Interviewer: The target is a DUF4242 domain-containing protein from Dethiobacter alkaliphilus: MPLFLIKRNFGKITDEQLGSKASTSKKVCSAMPGVTWVRSYLSLENDEKVTYCIYEAPDADTVAKQAKDAGLPADEVIPLEAEIDPDTVQ

The starting binder is a nanobody, numbered sequentially along its chain: QVQLQESGGGLVQAGGSLRLSCAASGNTSSILVLGWYRQAPGKEREFVAGIVRSSTRYADSVKGRFTISRDNAKNTVYLQMNSLKPEDTAVYYCAAVTEEDDDWYWGQGTQVTVSS

Folding the sequences together gives this model.
């Protein structure tokens, strides 16, 4: 199943607010099939909370629909062509 | 807390139709997802159709045949099942997930039997 990288800028929200948004996202993913949340990474960029999320989904439209359903920003949705693993590098 | 009560199940011939209802009560304003799942004998419970906020989703096996809808004034969700097949035979459960807690809320289930 294809992977996507989603950039989400939440602005200057608290850690508690980000946690609440993550909880809602988990509930939507658990309740309805179509995407798999693999993991997310939090960055602080100009004092704004920005996440880089890895999802498995059939296409970008499904990723966008999931973001709307979960009430999350999806500022960039980037299809990922391959995984490069140090173990496979000579 | 949320309570869910299903109705509308029964016996129907293949090609027929049924309409299931799920009445929600209690803290219904906190519902994030409200939908239908089904379980046939010897199989795992599977997603059928759901509503999250104002968006709908369907399992591939029921797309084009089943329609989920919601009457917010009555706190009721409906599943219109058309072109029924014997493989649609299952107990159909209404389920809700809320924003306020981590618990799933389930109805008691309603039997749908489709004869060939």
């Amino acid at each position: 199943m294809p992977l996507f990288l989603i950039k989400r800028n939440f602005g200057k929200i608290t850690d508690e607010q980000l946690g609440s948004k993550a909880s809602t996202s988990k509930k939507v993913c658990s309740a309805m099939p179509g995407v798999t949340w693999v993991r997310s990474y939090l960055s602080l960029e100009n004092d704004e909370k920005v996440t880089y999320c890895i999802y498995e989904a059939p296409d970008a439209d499904t990723v966008a629909k999931q973001a709307k359903d979960a009430g999350l920003p999806a500022d960039e949705v980037i299809p990922l062509e391959a995984e490069i693993d140090p173990d496979t590098v000579q | 807390q949320v309570q869910l009560q299903e109705s509308g199940g029964g016996l129907v011939q293949a090609g027929g139709s049924l309409r299931l209802s799920c009445a929600a009560s209690g803290n219904t304003s906190s519902i994030l997802v409200l939908g239908w799942y089904r379980q046939a004998p010897g199989k795992e419970r599977e997603f059928v159709a759901g509503i999250v906020r104002s968006s709908t989703r369907y399992a591939d096996s029921v797309k084009g045949r089943f329609t989920i809808s919601r009457d917010n004034a009555k706190n009721t969700v409906y599943l219109q099942m058309n072109s029924l097949k014997p493989e649609d035979t299952a107990v159909y459960y209404c389920a809700a997930v809320t924003e306020e807690d981590d618990d799933w809320y389930w109805g008691q289930g309603t039997q749908v039997t489709v004869s060939s």

How does it sit?

Designer: Against a mostly helical surface. Its CDR1 covers target Thr24, Lys27, Val28, Ala31 and Met32, CDR2 reaches Lys65 and Asp69, and CDR3 lies by Lys27. Framework Tyr37 and Phe47 also make contact. All structures and binding effects here are computed, not measured.

Interviewer: Binder Leu32 rests on target Thr24, Lys27 and Val28, while Gly50 grazes Met32. Would you expect L32Q+G50I to help engagement?

Designer: No, it should hinder it badly, and no reliable pose emerges. Glutamine may suit that greasy contact poorly, or isoleucine may crowd the interface.

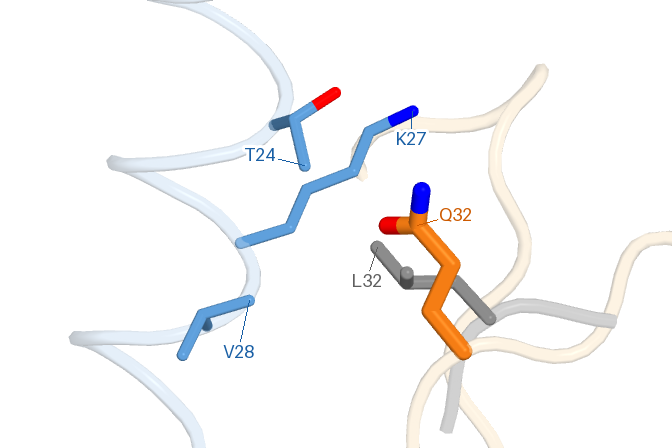
L32Q beside target Thr24, Lys27 and Val28, with the old side chain gray, the new one orange and target residues blue. The close-ups each come from a single predicted structure, whose polar contacts are dashed; a bond that most other predictions lack is treated as absent in the text.

Interviewer: Binder Arg57 touches target Met32, hydrogen-bonds to Gln66 and Pro33's backbone, and forms a salt bridge with Asp69. Glu100 brushes Lys27. Does binding survive L32I+R57Y+E100D?

Designer: Yes, and it is predicted to improve, making this the best design so far. The pose shifts. Tyr57 lies on target Met32 and Pro33 and hydrogen-bonds to Lys65 and Asp69, Ile32 meets Val28, and Asp100 has no lasting contact. Tyrosine plausibly serves both nonpolar and charged neighbours, though the mutations share the credit.

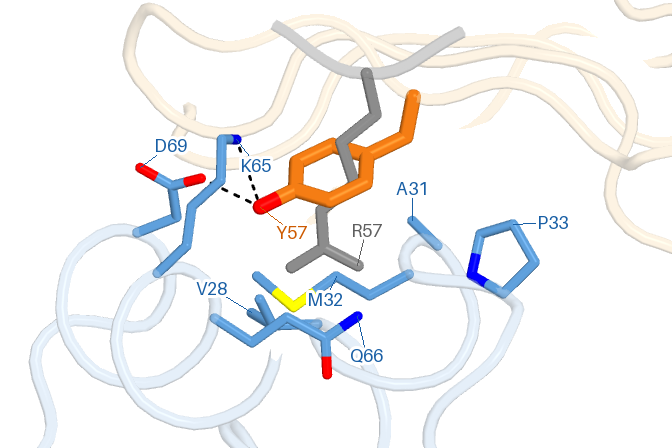
R57Y with target Met32, Pro33, Lys65, Gln66 and Asp69.

Interviewer: From that design, where binder Val52 contacts target Met32 and Asp69, tell me what V52A+Y57I does to affinity.

Designer: It lowers predicted affinity sharply. Ala52 keeps its partners in a shifted pose, but Ile57 retains only target Met32, and binder Ser55 loses its hydrogen bond to Lys65. Thinner packing and lost polar contacts probably both matter.

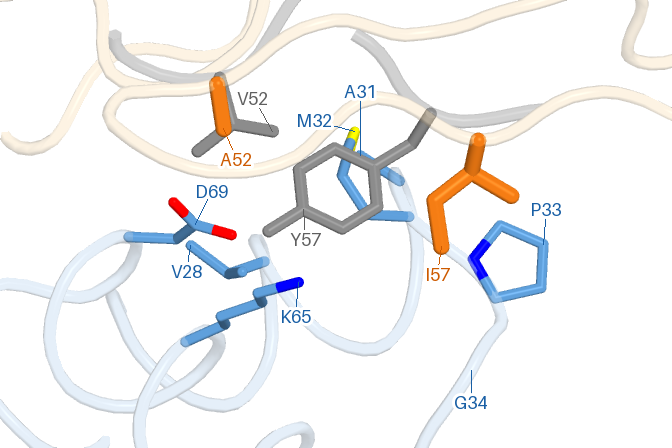
V52A+Y57I with target Met32, Pro33, Lys65 and Asp69.

Interviewer: Binder Ile32 sits on target Val28, and Val97 on Lys27. Does I32M+V97A leave binding intact?

Designer: No, modelled binding is severely impaired, with no dependable pose. Flexible methionine and small alanine may support this helix less well than the branched side chains.

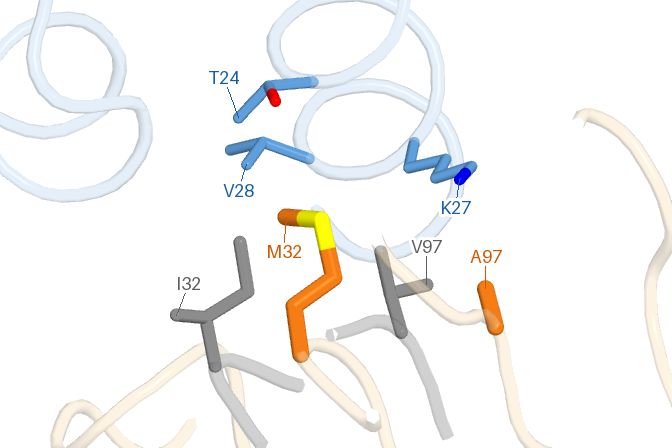
I32M+V97A with target Thr24, Lys27 and Val28.

Interviewer: Binder Tyr57 spans target Met32, Pro33, Lys65 and Asp69, while Asp101 skims Thr24. Is complex formation favoured or disfavoured by Y57F+D101S?

Designer: Strongly disfavoured in the prediction, which finds no convincing placement. Phenylalanine lacks the hydroxyl for bonding to the charged pair, a possible cause, although Ser101 could contribute.

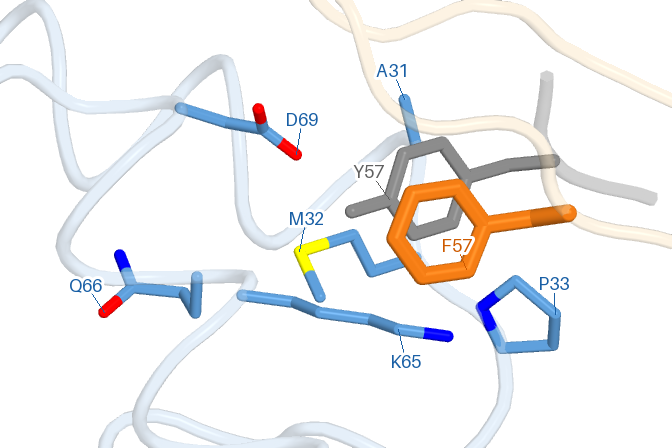
Y57F with target Met32, Pro33, Lys65 and Asp69.

Interviewer: Binder Asp103 only brushes target Lys27. Would you expect Y57S+D103F to help?

Designer: No, it should greatly hinder engagement, and the pose is uncertain. Serine probably cannot span tyrosine's partners, and phenylalanine removes a negative charge near a lysine.

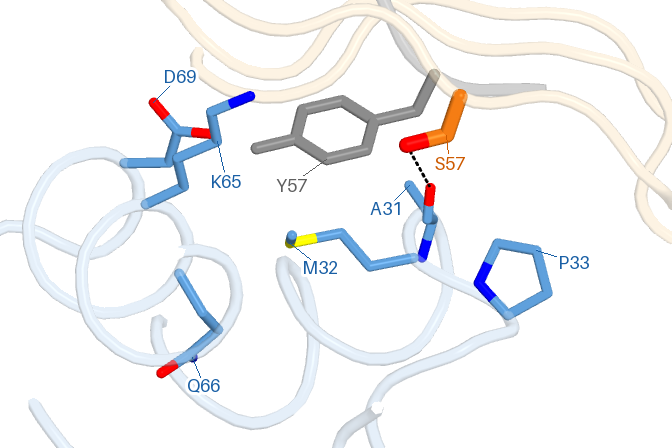
Y57S with target Met32, Pro33, Lys65 and Asp69.

Interviewer: Binder Ser55, like Tyr57, hydrogen-bonds to target Lys65 and Asp69. Does binding survive S55E+Y57M+D101I?

Designer: No, it is predicted to weaken drastically, leaving no trustworthy pose. Glutamate may repel target Asp69, and methionine is a poor hydrogen-bond partner.

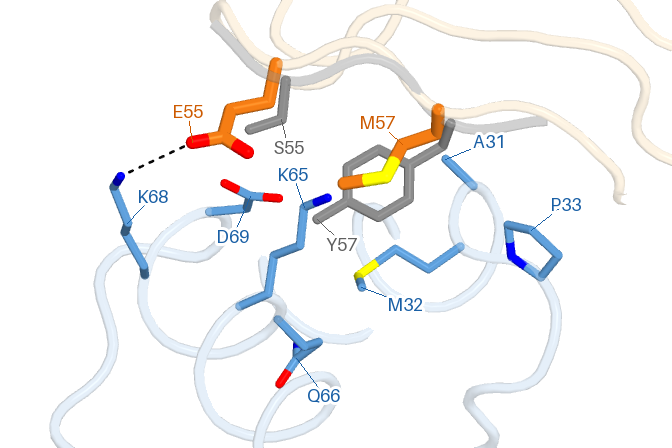
S55E+Y57M with target Met32, Lys65, Lys68 and Asp69.

Interviewer: Binder Arg53 leans on target Asp69 and hydrogen-bonds to its backbone. Tell me what R53K+Y57L+D103T does to affinity.

Designer: Computed affinity falls steeply, without a settled pose. Lysine preserves the charge, so I suspect leucine's lack of a polar group, but no mutation is isolated.

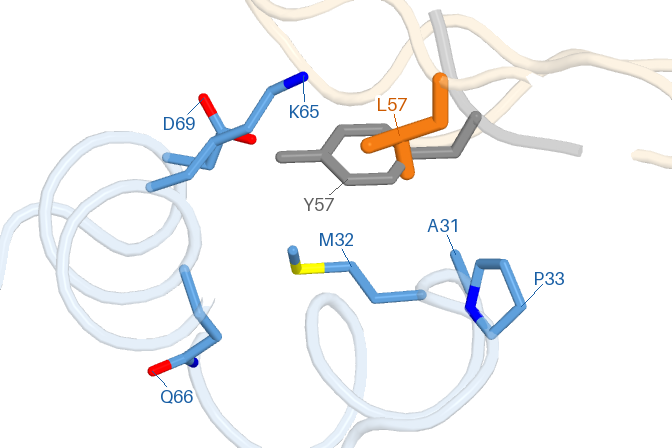
Y57L with target Met32, Pro33, Lys65 and Asp69.

Interviewer: Binder Trp104 now lies against target Lys27. Does Y57R+W104P leave binding intact?

Designer: No, predicted binding suffers heavily. Arg57 recovers its original contacts as the pose shifts, but Pro104 makes no lasting contact and binder Ile32 leaves target Val28. Even with the salt bridge back, losing tryptophan's broad surface and constraining CDR3 may be costly.

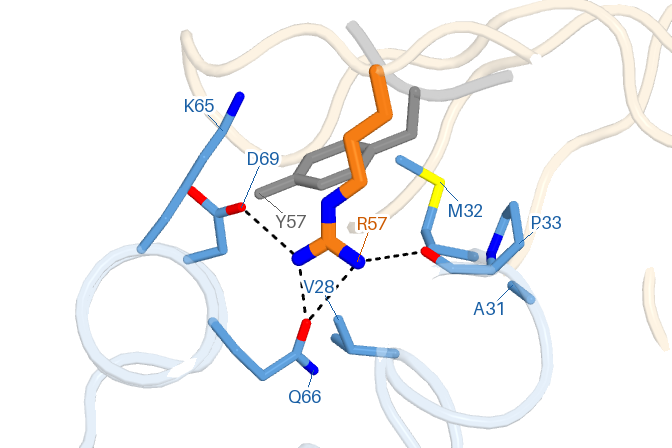
Y57R with target Met32, Pro33, Gln66 and Asp69.

Interviewer: Binder Arg53 and Tyr57 both bond to target Asp69. Is complex formation favoured by R53N+Y57S?

Designer: It is heavily disfavoured in the model, with no credible pose. Shortening both side chains may loosen CDR2's hold around that aspartate.

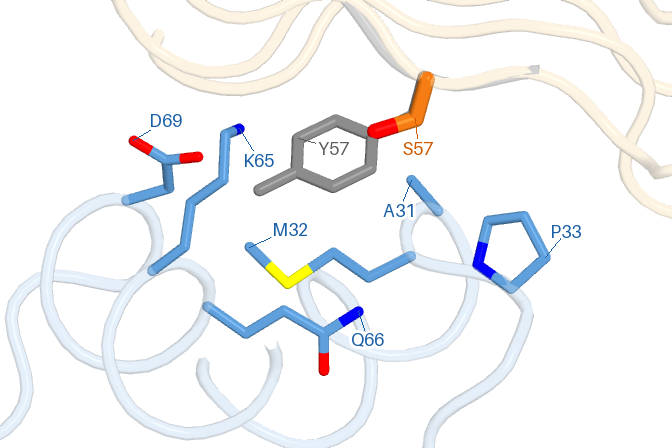
Y57S, laid onto the earlier design's pose, with target Met32, Pro33, Lys65 and Asp69.

Interviewer: Binder Val33 contacts target Val28, and Val97 contacts Lys27. Would you expect V33F+Y57R+V97L to help?

Designer: No, it should be a major hindrance, and no pose is reliable. Enlarging both valines may overfill the space against the helix, while tyrosine's ring is lost too.

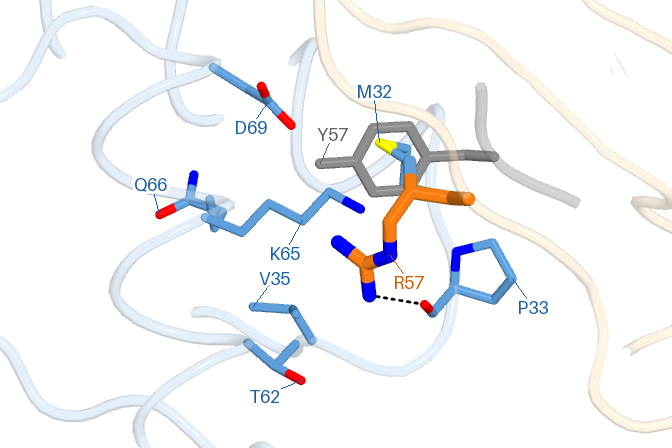
Y57R with target Met32, Pro33, Gln66 and Asp69.

Interviewer: Binder Val52 meets target Met32 and Asp69, Ser55 bonds to Lys65 and Asp69, and Trp104 covers Lys27. Does binding survive V52Y+S55D+W104E?

Designer: No, modelled binding weakens greatly, and placement is unclear. Tyrosine may be too bulky, aspartate may repel target Asp69, and glutamate gives up the aromatic surface.

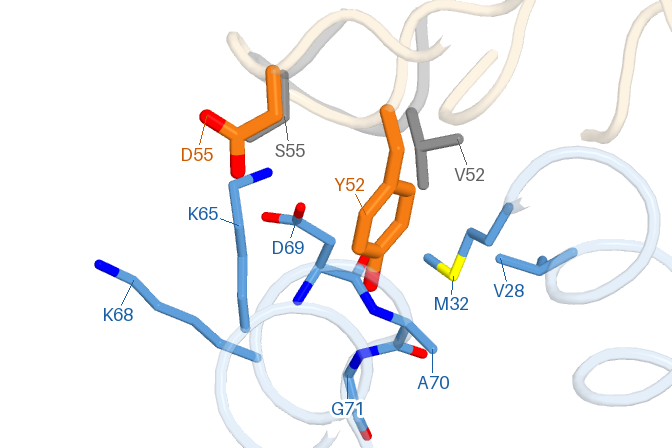
V52Y+S55D, laid onto the earlier design's pose, with target Val28, Met32, Lys65 and Asp69.

Interviewer: With binder Val33 on target Val28 and Arg53 on Asp69, tell me what V33L+R53T does to affinity.

Designer: It raises predicted affinity, and this becomes the best design so far. Leu33 reaches target Ala31 as well as Val28, while Thr53 preserves the Asp69 contacts. Binder Ile32 gains target Ala70, and Val52 gains Val28. Fuller hydrophobic packing is the likely reason.

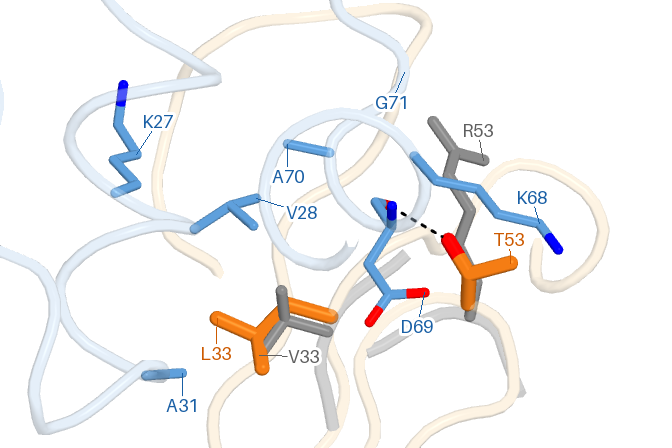
V33L+R53T with target Val28, Ala31 and Asp69.

Interviewer: Binder Leu33 now covers target Val28 and Ala31, while Ser29 has no regular partner. Does S29G+L33G leave binding intact?

Designer: No, it is predicted to impair binding severely, with no clear pose. The glycines probably empty that hydrophobic contact and loosen CDR1.

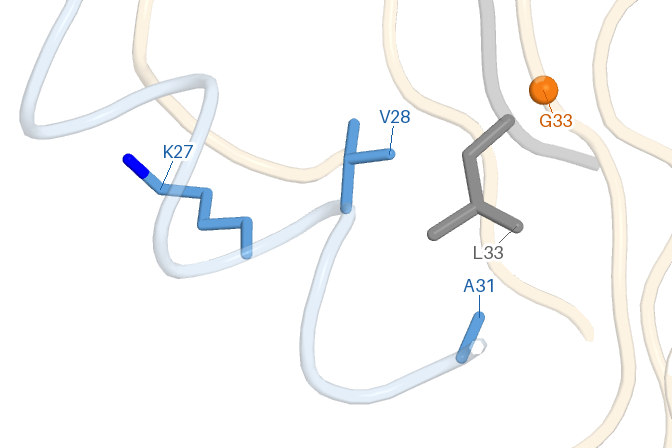
L33G, laid onto the earlier design's pose, with target Lys27, Val28 and Ala31.

Interviewer: Binder Thr53 holds target Asp69, and Asp102's backbone hydrogen-bonds to Lys27. Is complex formation favoured by T53R+D102S?

Designer: Favoured, by prediction, so this is the best design so far. Arg53 makes the same contacts as threonine, while Ser102's backbone bonds to target Ser23 as well as Lys27. The smaller residue may let CDR3 settle closer, though its effect is not isolated.

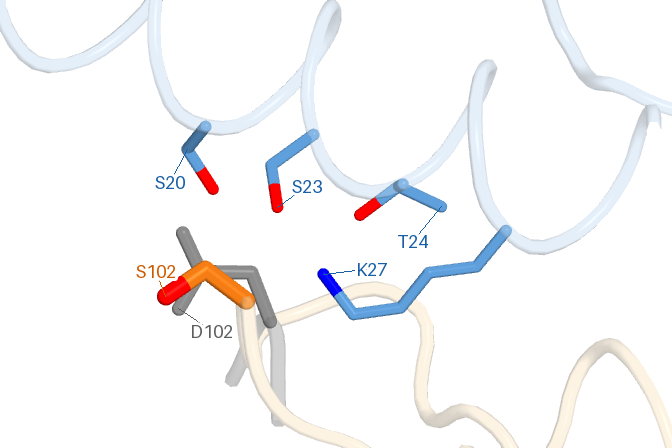
D102S with target Ser20, Ser23, Thr24 and Lys27.

Interviewer: Binder Tyr57 now touches target Ala31 alongside its earlier partners, and Asp103 still grazes Lys27. Would you expect Y57N+D103E to help?

Designer: No, predicted engagement seems about the same, so the best design so far stays. Asn57 gives up tyrosine's other partners but touches target Ala31 and bonds to its backbone, while Glu103 remains marginal. Binder Ser102 adds bonds to target Thr24 and Ser20's backbone, and Ile32 meets Thr24. These gains may compensate, so tyrosine seems replaceable here.

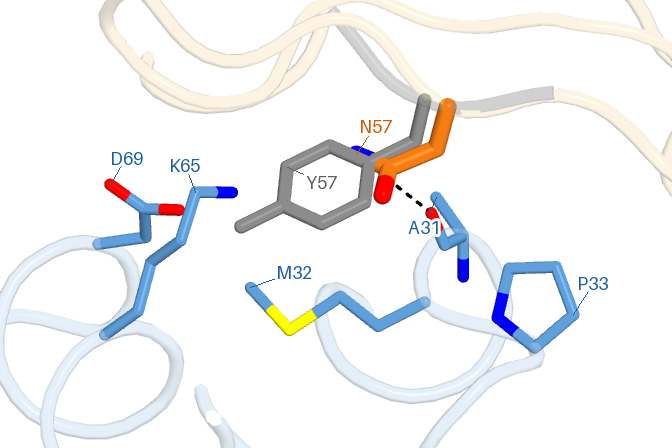
Y57N with target Ala31, Met32, Pro33, Lys65 and Asp69.

Interviewer: Binder Leu33 rests on target Val28 and Ala31, and Tyr58 skims Pro33. Does binding survive L33I+Y58W?

Designer: No, computed binding weakens a great deal. Ile33 trades target Ala31 for Lys27, and Trp58 stays peripheral. Binder Ile32 loses target Val28 and Ala70, and Val52 loses Met32. Branching nearer the backbone may disturb the neighbouring packing.

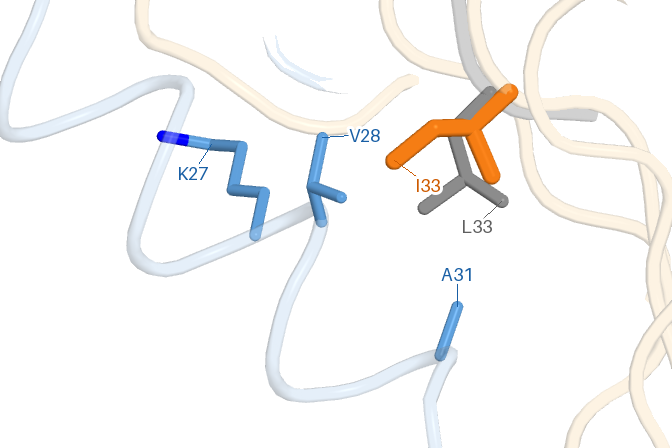
L33I with target Lys27, Val28 and Ala31.

Interviewer: With binder Tyr57 across target Ala31 to Pro33 and Trp104 on Lys27, tell me what Y57Q+W104Q does to affinity.

Designer: It lowers predicted affinity substantially. Gln104 still meets target Lys27, but Gln57 makes only glancing contacts, without asparagine's backbone bond. Binder Leu33 and Val52 lose target Val28, and Ile32 loses Ala70, suggesting a looser fit overall.

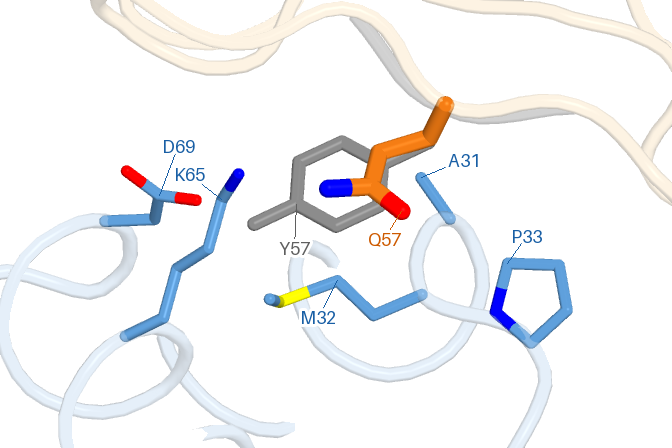
Y57Q with target Ala31, Met32, Pro33, Lys65 and Asp69.

Interviewer: Which design comes out best?

Designer: The one carrying L32I+V33L+R57Y+E100D+D102S, predicted to bind far better than the start, with moderate confidence in its interface: QVQLQESGGGLVQAGGSLRLSCAASGNTSSIILLGWYRQAPGKEREFVAGIVRSSTYYADSVKGRFTISRDNAKNTVYLQMNSLKPEDTAVYYCAAVTEDDSDWYWGQGTQVTVSS

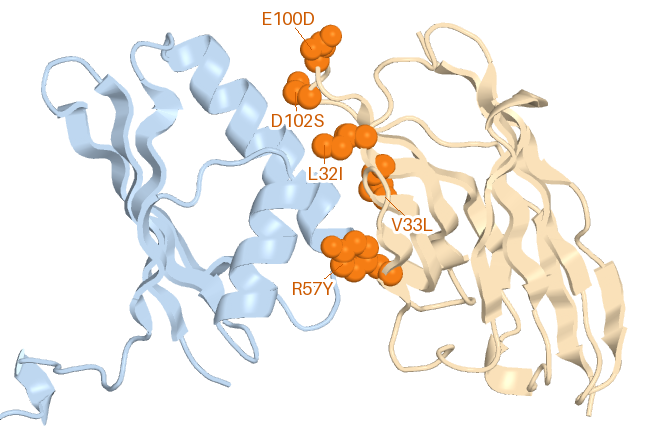
The final complex, target pale blue and binder pale orange, with side chains that differ from the start as orange spheres.

Interviewer: What does this target want from a binder?

Designer: The predictions favour closely fitted aliphatic side chains, binder Ile32, Leu33 and Val52, around target Val28, Ala31, Met32 and Ala70. Binder Tyr57 joins that patch to target Lys65 and Asp69, although asparagine holds up alongside Glu103. Binder Ser55 supplies a small, neutral hydrogen-bond partner for the same pair, and position 53 accepts arginine or threonine. In CDR3, they favour Val97 and Trp104 against target Lys27, with Ser102's backbone bonding to that helix. Framework Tyr37 and Phe47 support target Ser30, Ala31 and Pro33.

Since the mutations come in groups, the cautions are inferences: avoid acids at binder position 55, purely nonpolar residues or serine at 57, large size changes at 33 and 52, and losing Trp104.